The target is GDP-mannose pyrophosphatase from unclassified Verrucomicrobiota.

Target sequence: MKRSDLVHEGEGWETVSSDPQFANAHVEVVTDQVRTPSHSRPREWTVVHRKAAVIIAPMTCEGKIVLIHQERVPIREAIWEMPSGQIDNVLEPDQEQVKAVALRELREEAGYELASDGELITLGDYFSSPGFTDERGYFFLARPVVPCPMFVREESESILDCRPFSIPKIRRMIAENEIRDANTLGMWARLSARDLLSR

Starting nanobody, numbered sequentially like the target: QVQLAETGGGLVQPGGARTLSCAASESVSSMALIGWYRQAPGKPRELVAEIIGGGIKTYGDSLKGRFTISRDNAANTVNLQMNNLAPEDTALYYCNAFVFRGNTAYNYWGQGTQVTVSS

Predicted structure:
């Protein structure tokens, strides 16, 4: 288990000690004693280390965005999300590796792929909950996407439905509290701020 | 345009082994993704194995560690070693690659090579 070994210390940050609490294939939990730029005495902080993820907004040539209806065990619900997947089998992926994972996850999660002249546009990253985890998501806009009829929705039992939605419909779903996934809301904010949701 | 050509298919006995090879018309080391998919009759196409970003290997969930993907830069091929083959491995095996040109991703498929495991 090695994610805690990969912590990058910026100027003024020092890990004094790191005590393992729990680890499995999905998470590593440590309790750190850390000096920060504003605190020379070590502060105690329990940190959950997680794999990075890709999040994809798949946009059709009609300007619709493909969402998946995914079961999420921790909340005991199925919710509407943009396709996403963890980056497996590498601890520190480079930019080309992250982009390649996004293309694969688009096929496997949504059953769509970039059209032959499609773009995969990087939209930066975000932290899902930096008060307790270092989990990072990488945002991508894929456009245009087309269905891949040879790939199947049955690839994951957790994905119940997958459909393109119009931008006005998604905006209404967000406003009416029908979209409650942080990755999807964060992506929406990034797309909106970049003026990538126009008509 | 990248061309992908699969070889190595054919009839094999249960428990047997076989190596598939995908030859590419451009350098396999420059491809964002290159790997193998398969499609059995009446079934969807599924990932078998792929190499991402020149080094990360990913395998399909159903393979149980029986298959190994490797890249041979000198031969400019991506190879799939299949061991302990069973009738459920009968399928048309396709090579697939993505190449980035700026922000555009170009998707290429080979014609496929048939592997048939006799019962």
């Amino acid at each position: 288990m090695k994610r805690s070994d990969l912590v990058h210390e910026g100027e003024g940050w020092e890990t004094v000690s790191s005590d393992p609490q729990f680890a499995n294939a999905h998470v590593e939990v440590v309790t750190d004693q850390v000096r920060t730029p504003s605190h020379s005495r070590p502060r105690e902080w329990t940190v959950v280390h997680r794999k990075a993820a890709v999040i994809i907004a798949p946009m059709t040539c009609e300007g619709k965005i493909v969402l998946i209806h995914q079961e999420r065990v921790p909340i005991r619900e199925a919710i509407w999300e943009m396709p996403s997947g963890q980056i497996d089998n590498v601890l520190e992926p480079d930019q080309e590796q992250v982009k390649a994972v996004a293309l694969r996850e688009l096929r496997e999660e949504a059953g769509y792929e970039l059209a032959s002249d499609g773009e995969l546009i990087t939209l930066g990253d975000y932290f899902s909950s930096p008060g307790f985890t270092d989990e990072r998501g990488y945002f991508f806009l894929a456009r245009p996407v087309v269905p891949c009829p040879m790939f199947v929705r049955e690839e994951s039992e957790s994905i119940l439905d997958c459909r393109p939605f119009s931008i006005p419909k998604i905006r209404r779903m967000i406003a009416e509290n029908e979209i409650r996934d942080a990755n999807t809301l964060g992506m929406w904010a990034r797309l909106s701020a970049r003026d990538l949701l126009s008509r | 345009q990248v061309q992908l050509a699969e070889t190595g298919g054919g009839l094999v006995q249960p428990g047997g082994a076989r190596t598939l090879s995908c030859a590419a018309s451009e350098s396999v080391s420059s491809m964002a993704l290159i790997g193998w998919y398969r499609q059995a009759p009446g079934k969807p196409r599924e990932l078998v194995a792929e190499i991402i970003g020149g080094g990360i290997k990913t395998y399909g969930d159903s393979l149980k560690g029986r298959f190994t993907i490797s890249r041979d830069n000198a031969a400019n091929t991506v190879n799939l070693q299949m061991n302990n083959l069973a009738p459920e491995d009968t399928a048309l095996y396709y090579c697939n690659a993505f190449v980035f040109r700026g922000n555009t991703a170009y998707n290429y498929w080979g014609q496929g090579t048939q592997v048939t495991v006799s019962s």

All structures and binding outcomes here are computed, not measured.

Problem: What does the binder mutation L33V, in CDR1, do to the starting design?

Solution: The variant is predicted to bind more weakly, so leucine stays. L33 rests against target A100, and the shorter valine may not reach as well, though no reliable pose is available to check.

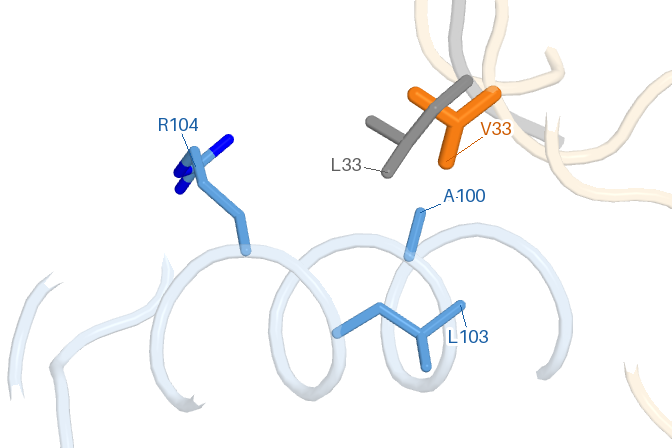
L33V, with the old side chain gray, the new one orange, and target A100, L103 and R104 blue. Only one of the repeated predictions is pictured each time, with dashes for its possible hydrogen bonds; the text counts only contacts that most of the models share.

Problem: What happens when F100Y adds a hydroxyl in CDR3?

Solution: The design underperforms in silico and is dropped. Binder F100 lies against target K99, L103 and L120. A hydroxyl may suit these largely greasy surroundings poorly, but the tyrosine's placement is uncertain.

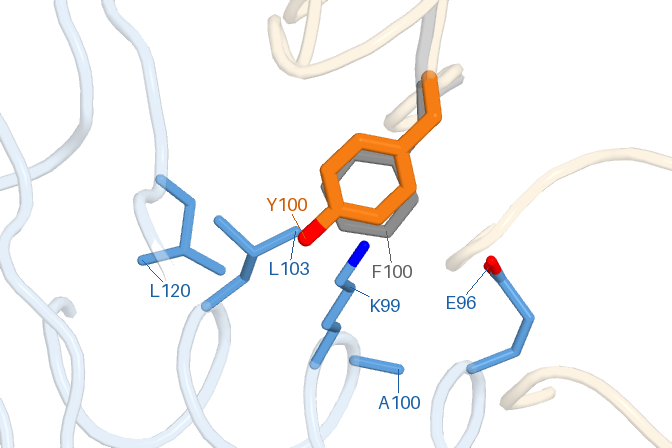
F100Y beside target K99, A100, L103 and L120.

Problem: How does G102E, also in CDR3, fare?

Solution: It is expected to be a weaker binder, and glycine remains. G102 only grazes target K99 and the variant has no dependable pose, so contacts do not explain the loss.

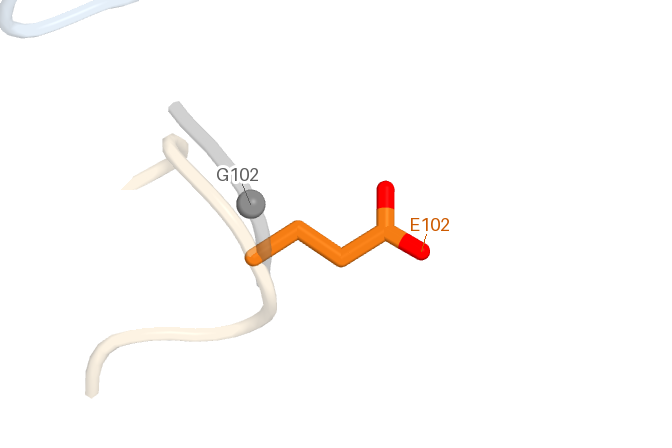
G102E, with no target residue near enough to draw.

Problem: What follows when F98Q trades a CDR3 ring for an amide?

Solution: The variant is predicted to bind more tightly and becomes the best design so far. F98 touches target L103 and R107, while Q98 keeps only L103. Binder Y37 now leans on target R107, I52 meets target R104, and D61 hydrogen-bonds to target S156, although binder I56, T58 and T104 lose contacts. The benefit may come from this wider resettling.

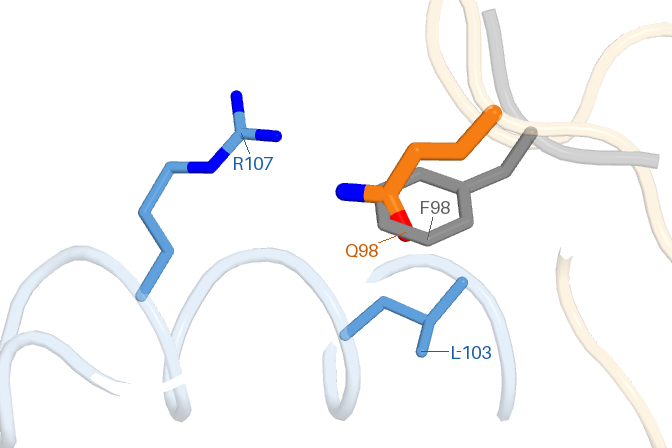
F98Q with target L103 and R107.

Problem: What does reversing a CDR2 charge with E50K do?

Solution: Predicted binding is far weaker, so glutamate stays. Binder E50 sits against target R104, though also near the like-charged target E108. The variant cannot be placed reliably, but repulsion between lysine and arginine plausibly outweighs any relief near the acid.

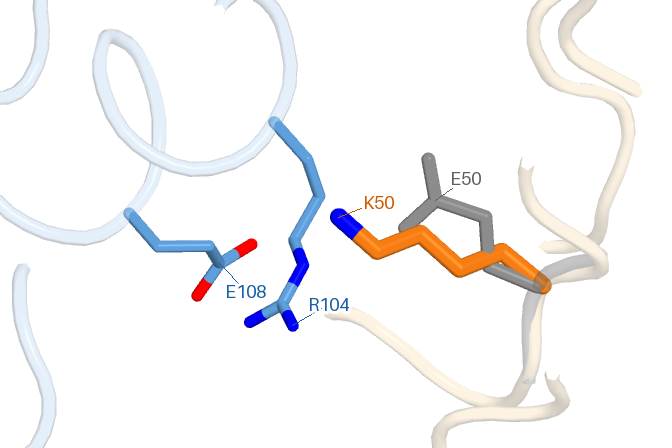
E50K laid onto the earlier design's pose, with target R104 and E108.

Problem: How does the design respond to K57I in CDR2?

Solution: It outperforms the best design so far in silico, and the mutation is kept. K57 merely brushes target N89, whereas I57 hydrogen-bonds to it through the backbone. Binder D61 loses its bond to target S156. Isoleucine's side chain cannot hydrogen-bond, so it may help by positioning the main chain.

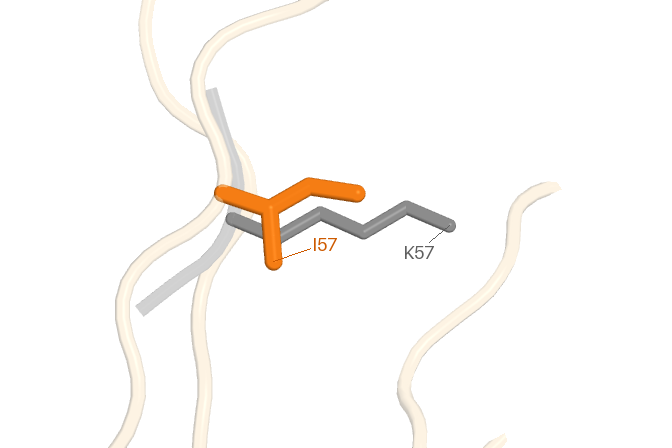
K57I, with no target residue within drawing distance.

Problem: What comes of giving a CDR2 glycine a side chain with G53D?

Solution: The result is expected to be a much weaker binder and is discarded. G53 lightly touches target Q97 and A100. D53 makes a backbone hydrogen bond to that glutamine, but binder F100 loses contact with target A100. There may be little room so close to the helix.

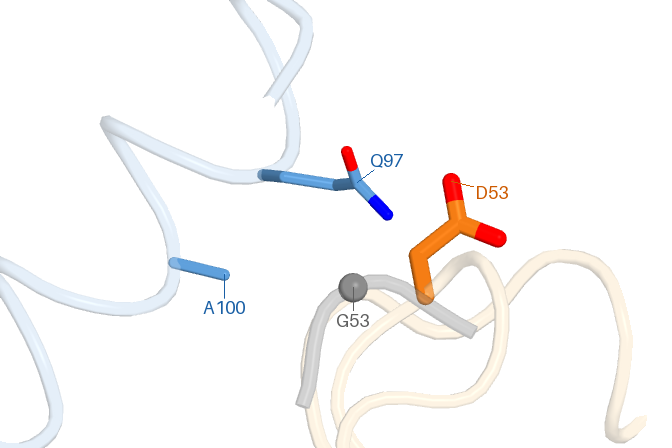
G53D near target Q97 and A100.

Problem: What do A32L in CDR1 and A105T in CDR3 do together?

Solution: The pair underperforms badly in silico, and neither is kept. Binder A32 skims target A100 and L103, and binder A105 rests on that leucine. Larger residues may crowd the helix, but the pose is uncertain and neither mutation can be blamed alone.

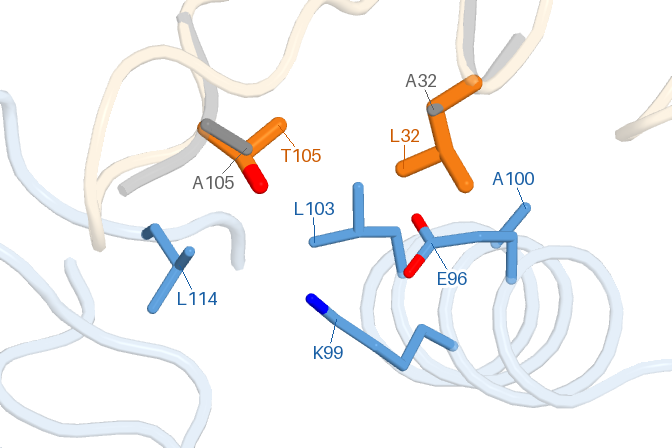
A32L and A105T laid onto the earlier design's pose, with target A100, L103 and L114.

Problem: What if Q98W places a large ring in CDR3?

Solution: Predicted binding is about the same, so glutamine stays. W98 retains target L103 and adds target L114. Other contacts also form, but binder E50 loses its salt bridge to target R104, and Y37 its hydrogen bond to target E108. Gains and losses may cancel. Since tryptophan is tolerated, smaller size alone seems not to explain F98Q.

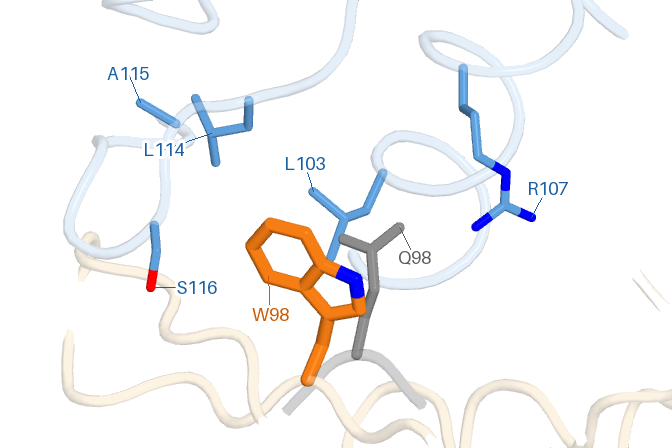
Q98W among target L103, R107 and L114.

Problem: How does an aromatic residue in CDR1, L33Y, fare?

Solution: This variant is predicted to bind far more weakly and is set aside. In the best design so far, L33 nestles against target A100, L103 and R104. Tyrosine yields no trustworthy pose and may simply be too bulky.

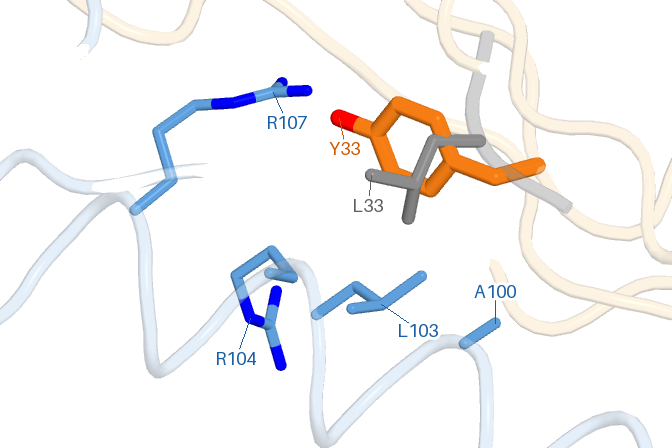
L33Y with target A100, L103, R104 and R107.

Problem: What is the effect of combining A32G with F100W?

Solution: A much weaker binder is expected, and both are dropped. The pair removes a methyl near target A100 and L103 and enlarges the ring lying on target K99, A100, L103 and L120. Either could disturb the fit, and the variant's pose is unresolved.

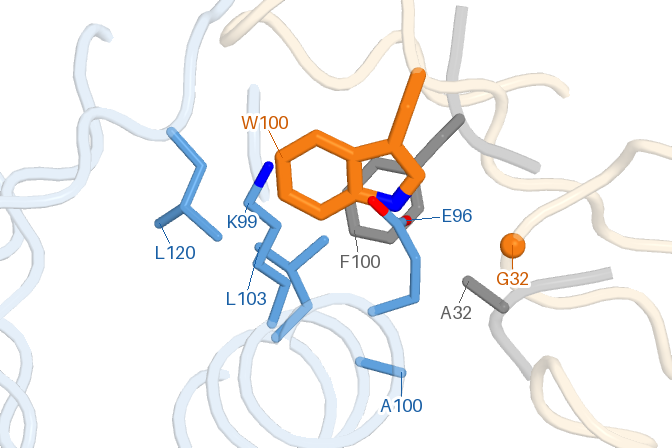
A32G and F100W beside target K99, A100, L103 and L120.

Problem: What happens when F100I swaps that ring for a branched hydrocarbon?

Solution: It underperforms by a wide margin in silico, so phenylalanine stays. I100 still meets target K99 and L103 but misses A100 and L120, and binder N103 loses its hydrogen bond to target E119. Alongside the other substitutions here, this suggests that shape and reach matter as well as greasiness.

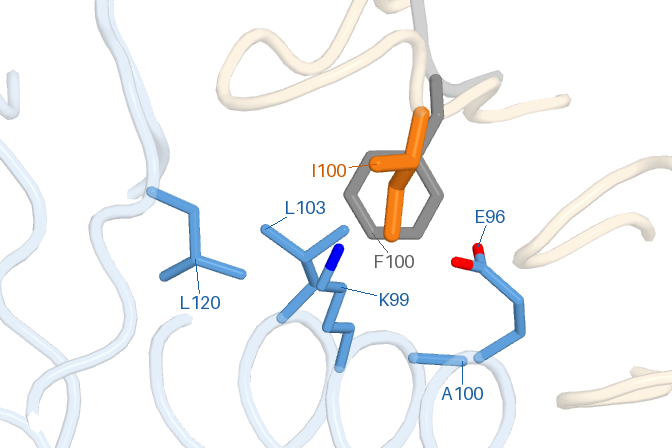
F100I with target K99, A100, L103 and L120.

Problem: What does adding just a methyl, G53A, do?

Solution: The design is predicted to bind much more weakly, and glycine is retained. A53 only grazes target E96, Q97 and A100, while binder Y37, E50 and N103 lose contacts. Both alanine and aspartate fare poorly, so glycine's small size or backbone freedom probably matters.

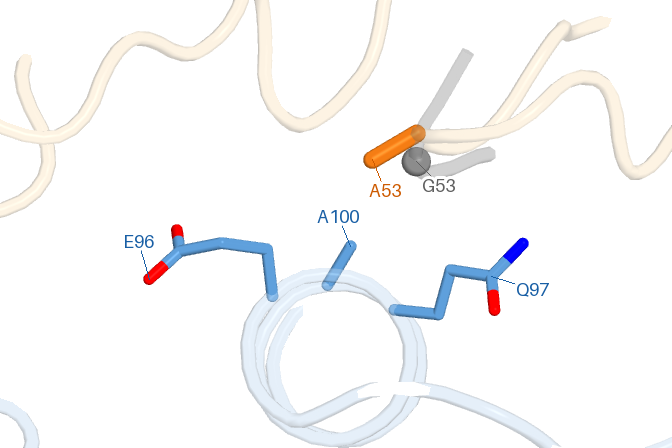
G53A near target E96, Q97 and A100.

Problem: How does a positive charge in CDR3, N96R, affect the design?

Solution: It is expected to be a far weaker binder and is rejected. Binder N96 hydrogen-bonds to target R107. A long cation could crowd or repel that arginine, although no reliable pose shows this.

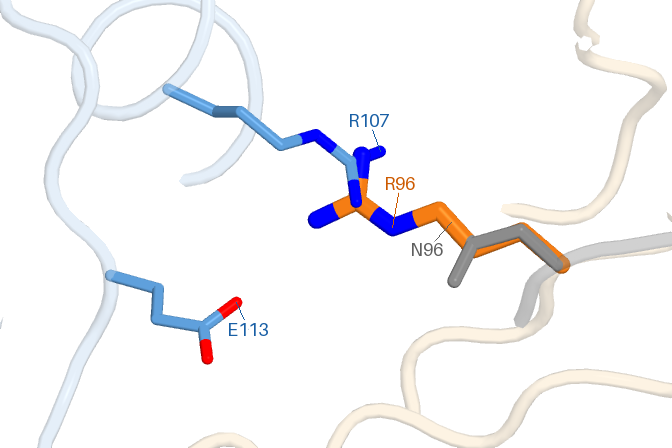
N96R laid onto the earlier design's pose, with target R107 and E113.

Problem: What about the opposite charge, N96E?

Solution: This also underperforms heavily in silico, leaving asparagine in place. The hydrogen bond to target R107 becomes a salt bridge, but binder L33 loses target L103 and R104, and binder A105 loses that leucine too. The charge pair may come at the expense of packing on the helix.

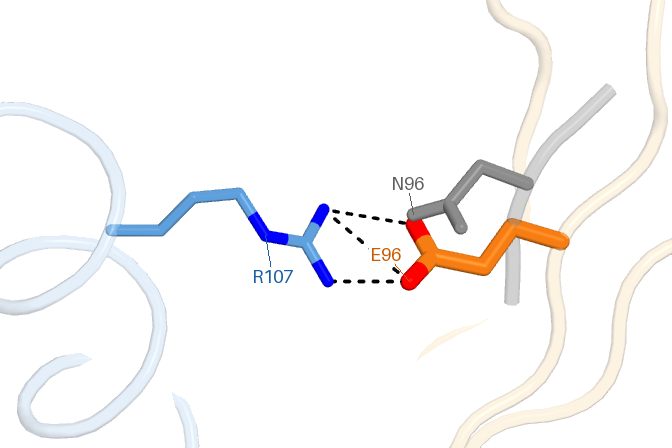
N96E with target R107.

Problem: What results from L33I in CDR1 together with G55S in CDR2?

Solution: The pair is predicted to bind more tightly and becomes the best design so far. I33 keeps target L103 and R104 but gives up A100. S55 hydrogen-bonds to target Q97, where glycine had no steady contact. The backbone of binder G53 also bonds to that glutamine, and binder N103 gains target K99 and L120, while binder Y37 and N96 lose hydrogen bonds. Neither mutation can take the credit alone.

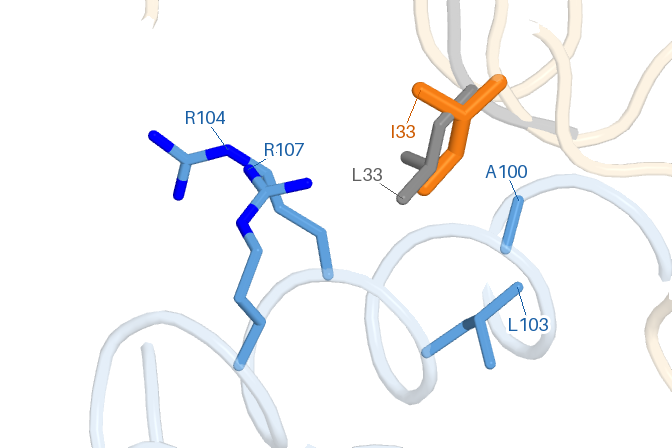
L33I with target A100, L103, R104 and R107.

Problem: What does trimming CDR2 with I52V and S55A do?

Solution: Predicted binding hardly changes, and neither is adopted. Like isoleucine, V52 touches target A100, V101 and R104. A55 gives up the hydrogen bond to target Q97, and binder E50, I57 and T58 lose contacts. The contacts do not explain the even result, but the serine's bond appears dispensable in this pairing.

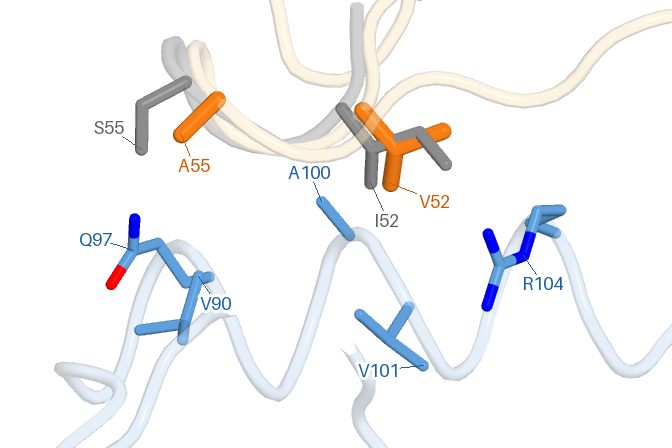
I52V and S55A among target V90, Q97, A100, V101 and R104.

Problem: How does lengthening a CDR3 amide with N107Q play out?

Solution: It performs about equally in silico, so asparagine stays. Either residue only brushes target E113, which suggests a peripheral position.

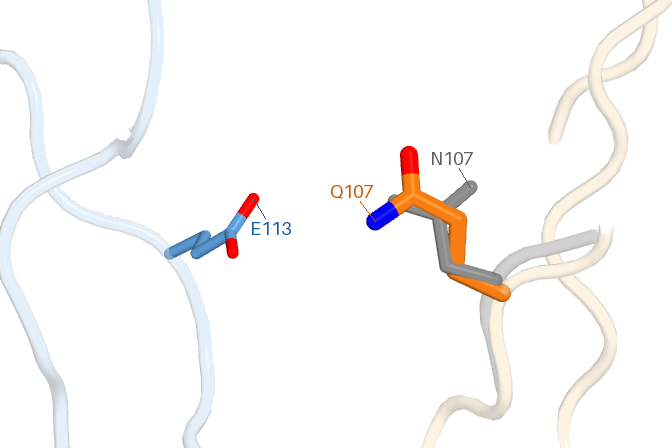
N107Q beside target E113.

The overall best design carries L33I, G55S, K57I and F98Q, and is predicted to bind far more tightly than the start, with a confidently modelled interface.

Final sequence: QVQLAETGGGLVQPGGARTLSCAASESVSSMAIIGWYRQAPGKPRELVAEIIGGSIITYGDSLKGRFTISRDNAANTVNLQMNNLAPEDTALYYCNAQVFRGNTAYNYWGQGTQVTVSS

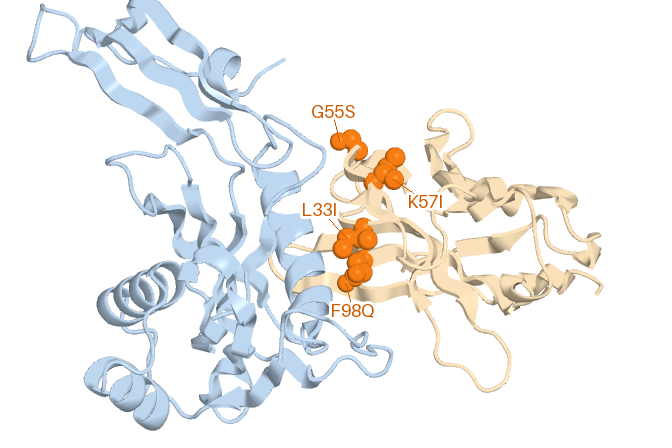
The final complex, with the target pale blue, the binder pale orange and the mutated side chains as orange spheres.

The predictions favor a binder that fits closely along the target helix from Q97 to E108. On the binder, that means a medium aliphatic residue at 33, a branched one at 52, phenylalanine at 100 and probably a small residue at 105, together covering target A100, L103, R104 and nearby L120. Binder position 98 does better with glutamine than phenylalanine, though tryptophan is tolerated.

Around this core, they favor binder E50 facing target R104 and R107, glycine at 53, asparagine at 96, and isoleucine at 57 with its backbone bond to target N89. They disfavor valine or tyrosine at binder position 33, lysine at 50, a side chain at 53, either charge at 96, glutamate at 102 and the tested replacements of F100. In these models, a new hydrogen bond or salt bridge is no assurance of improvement, especially when packing on the helix is lost.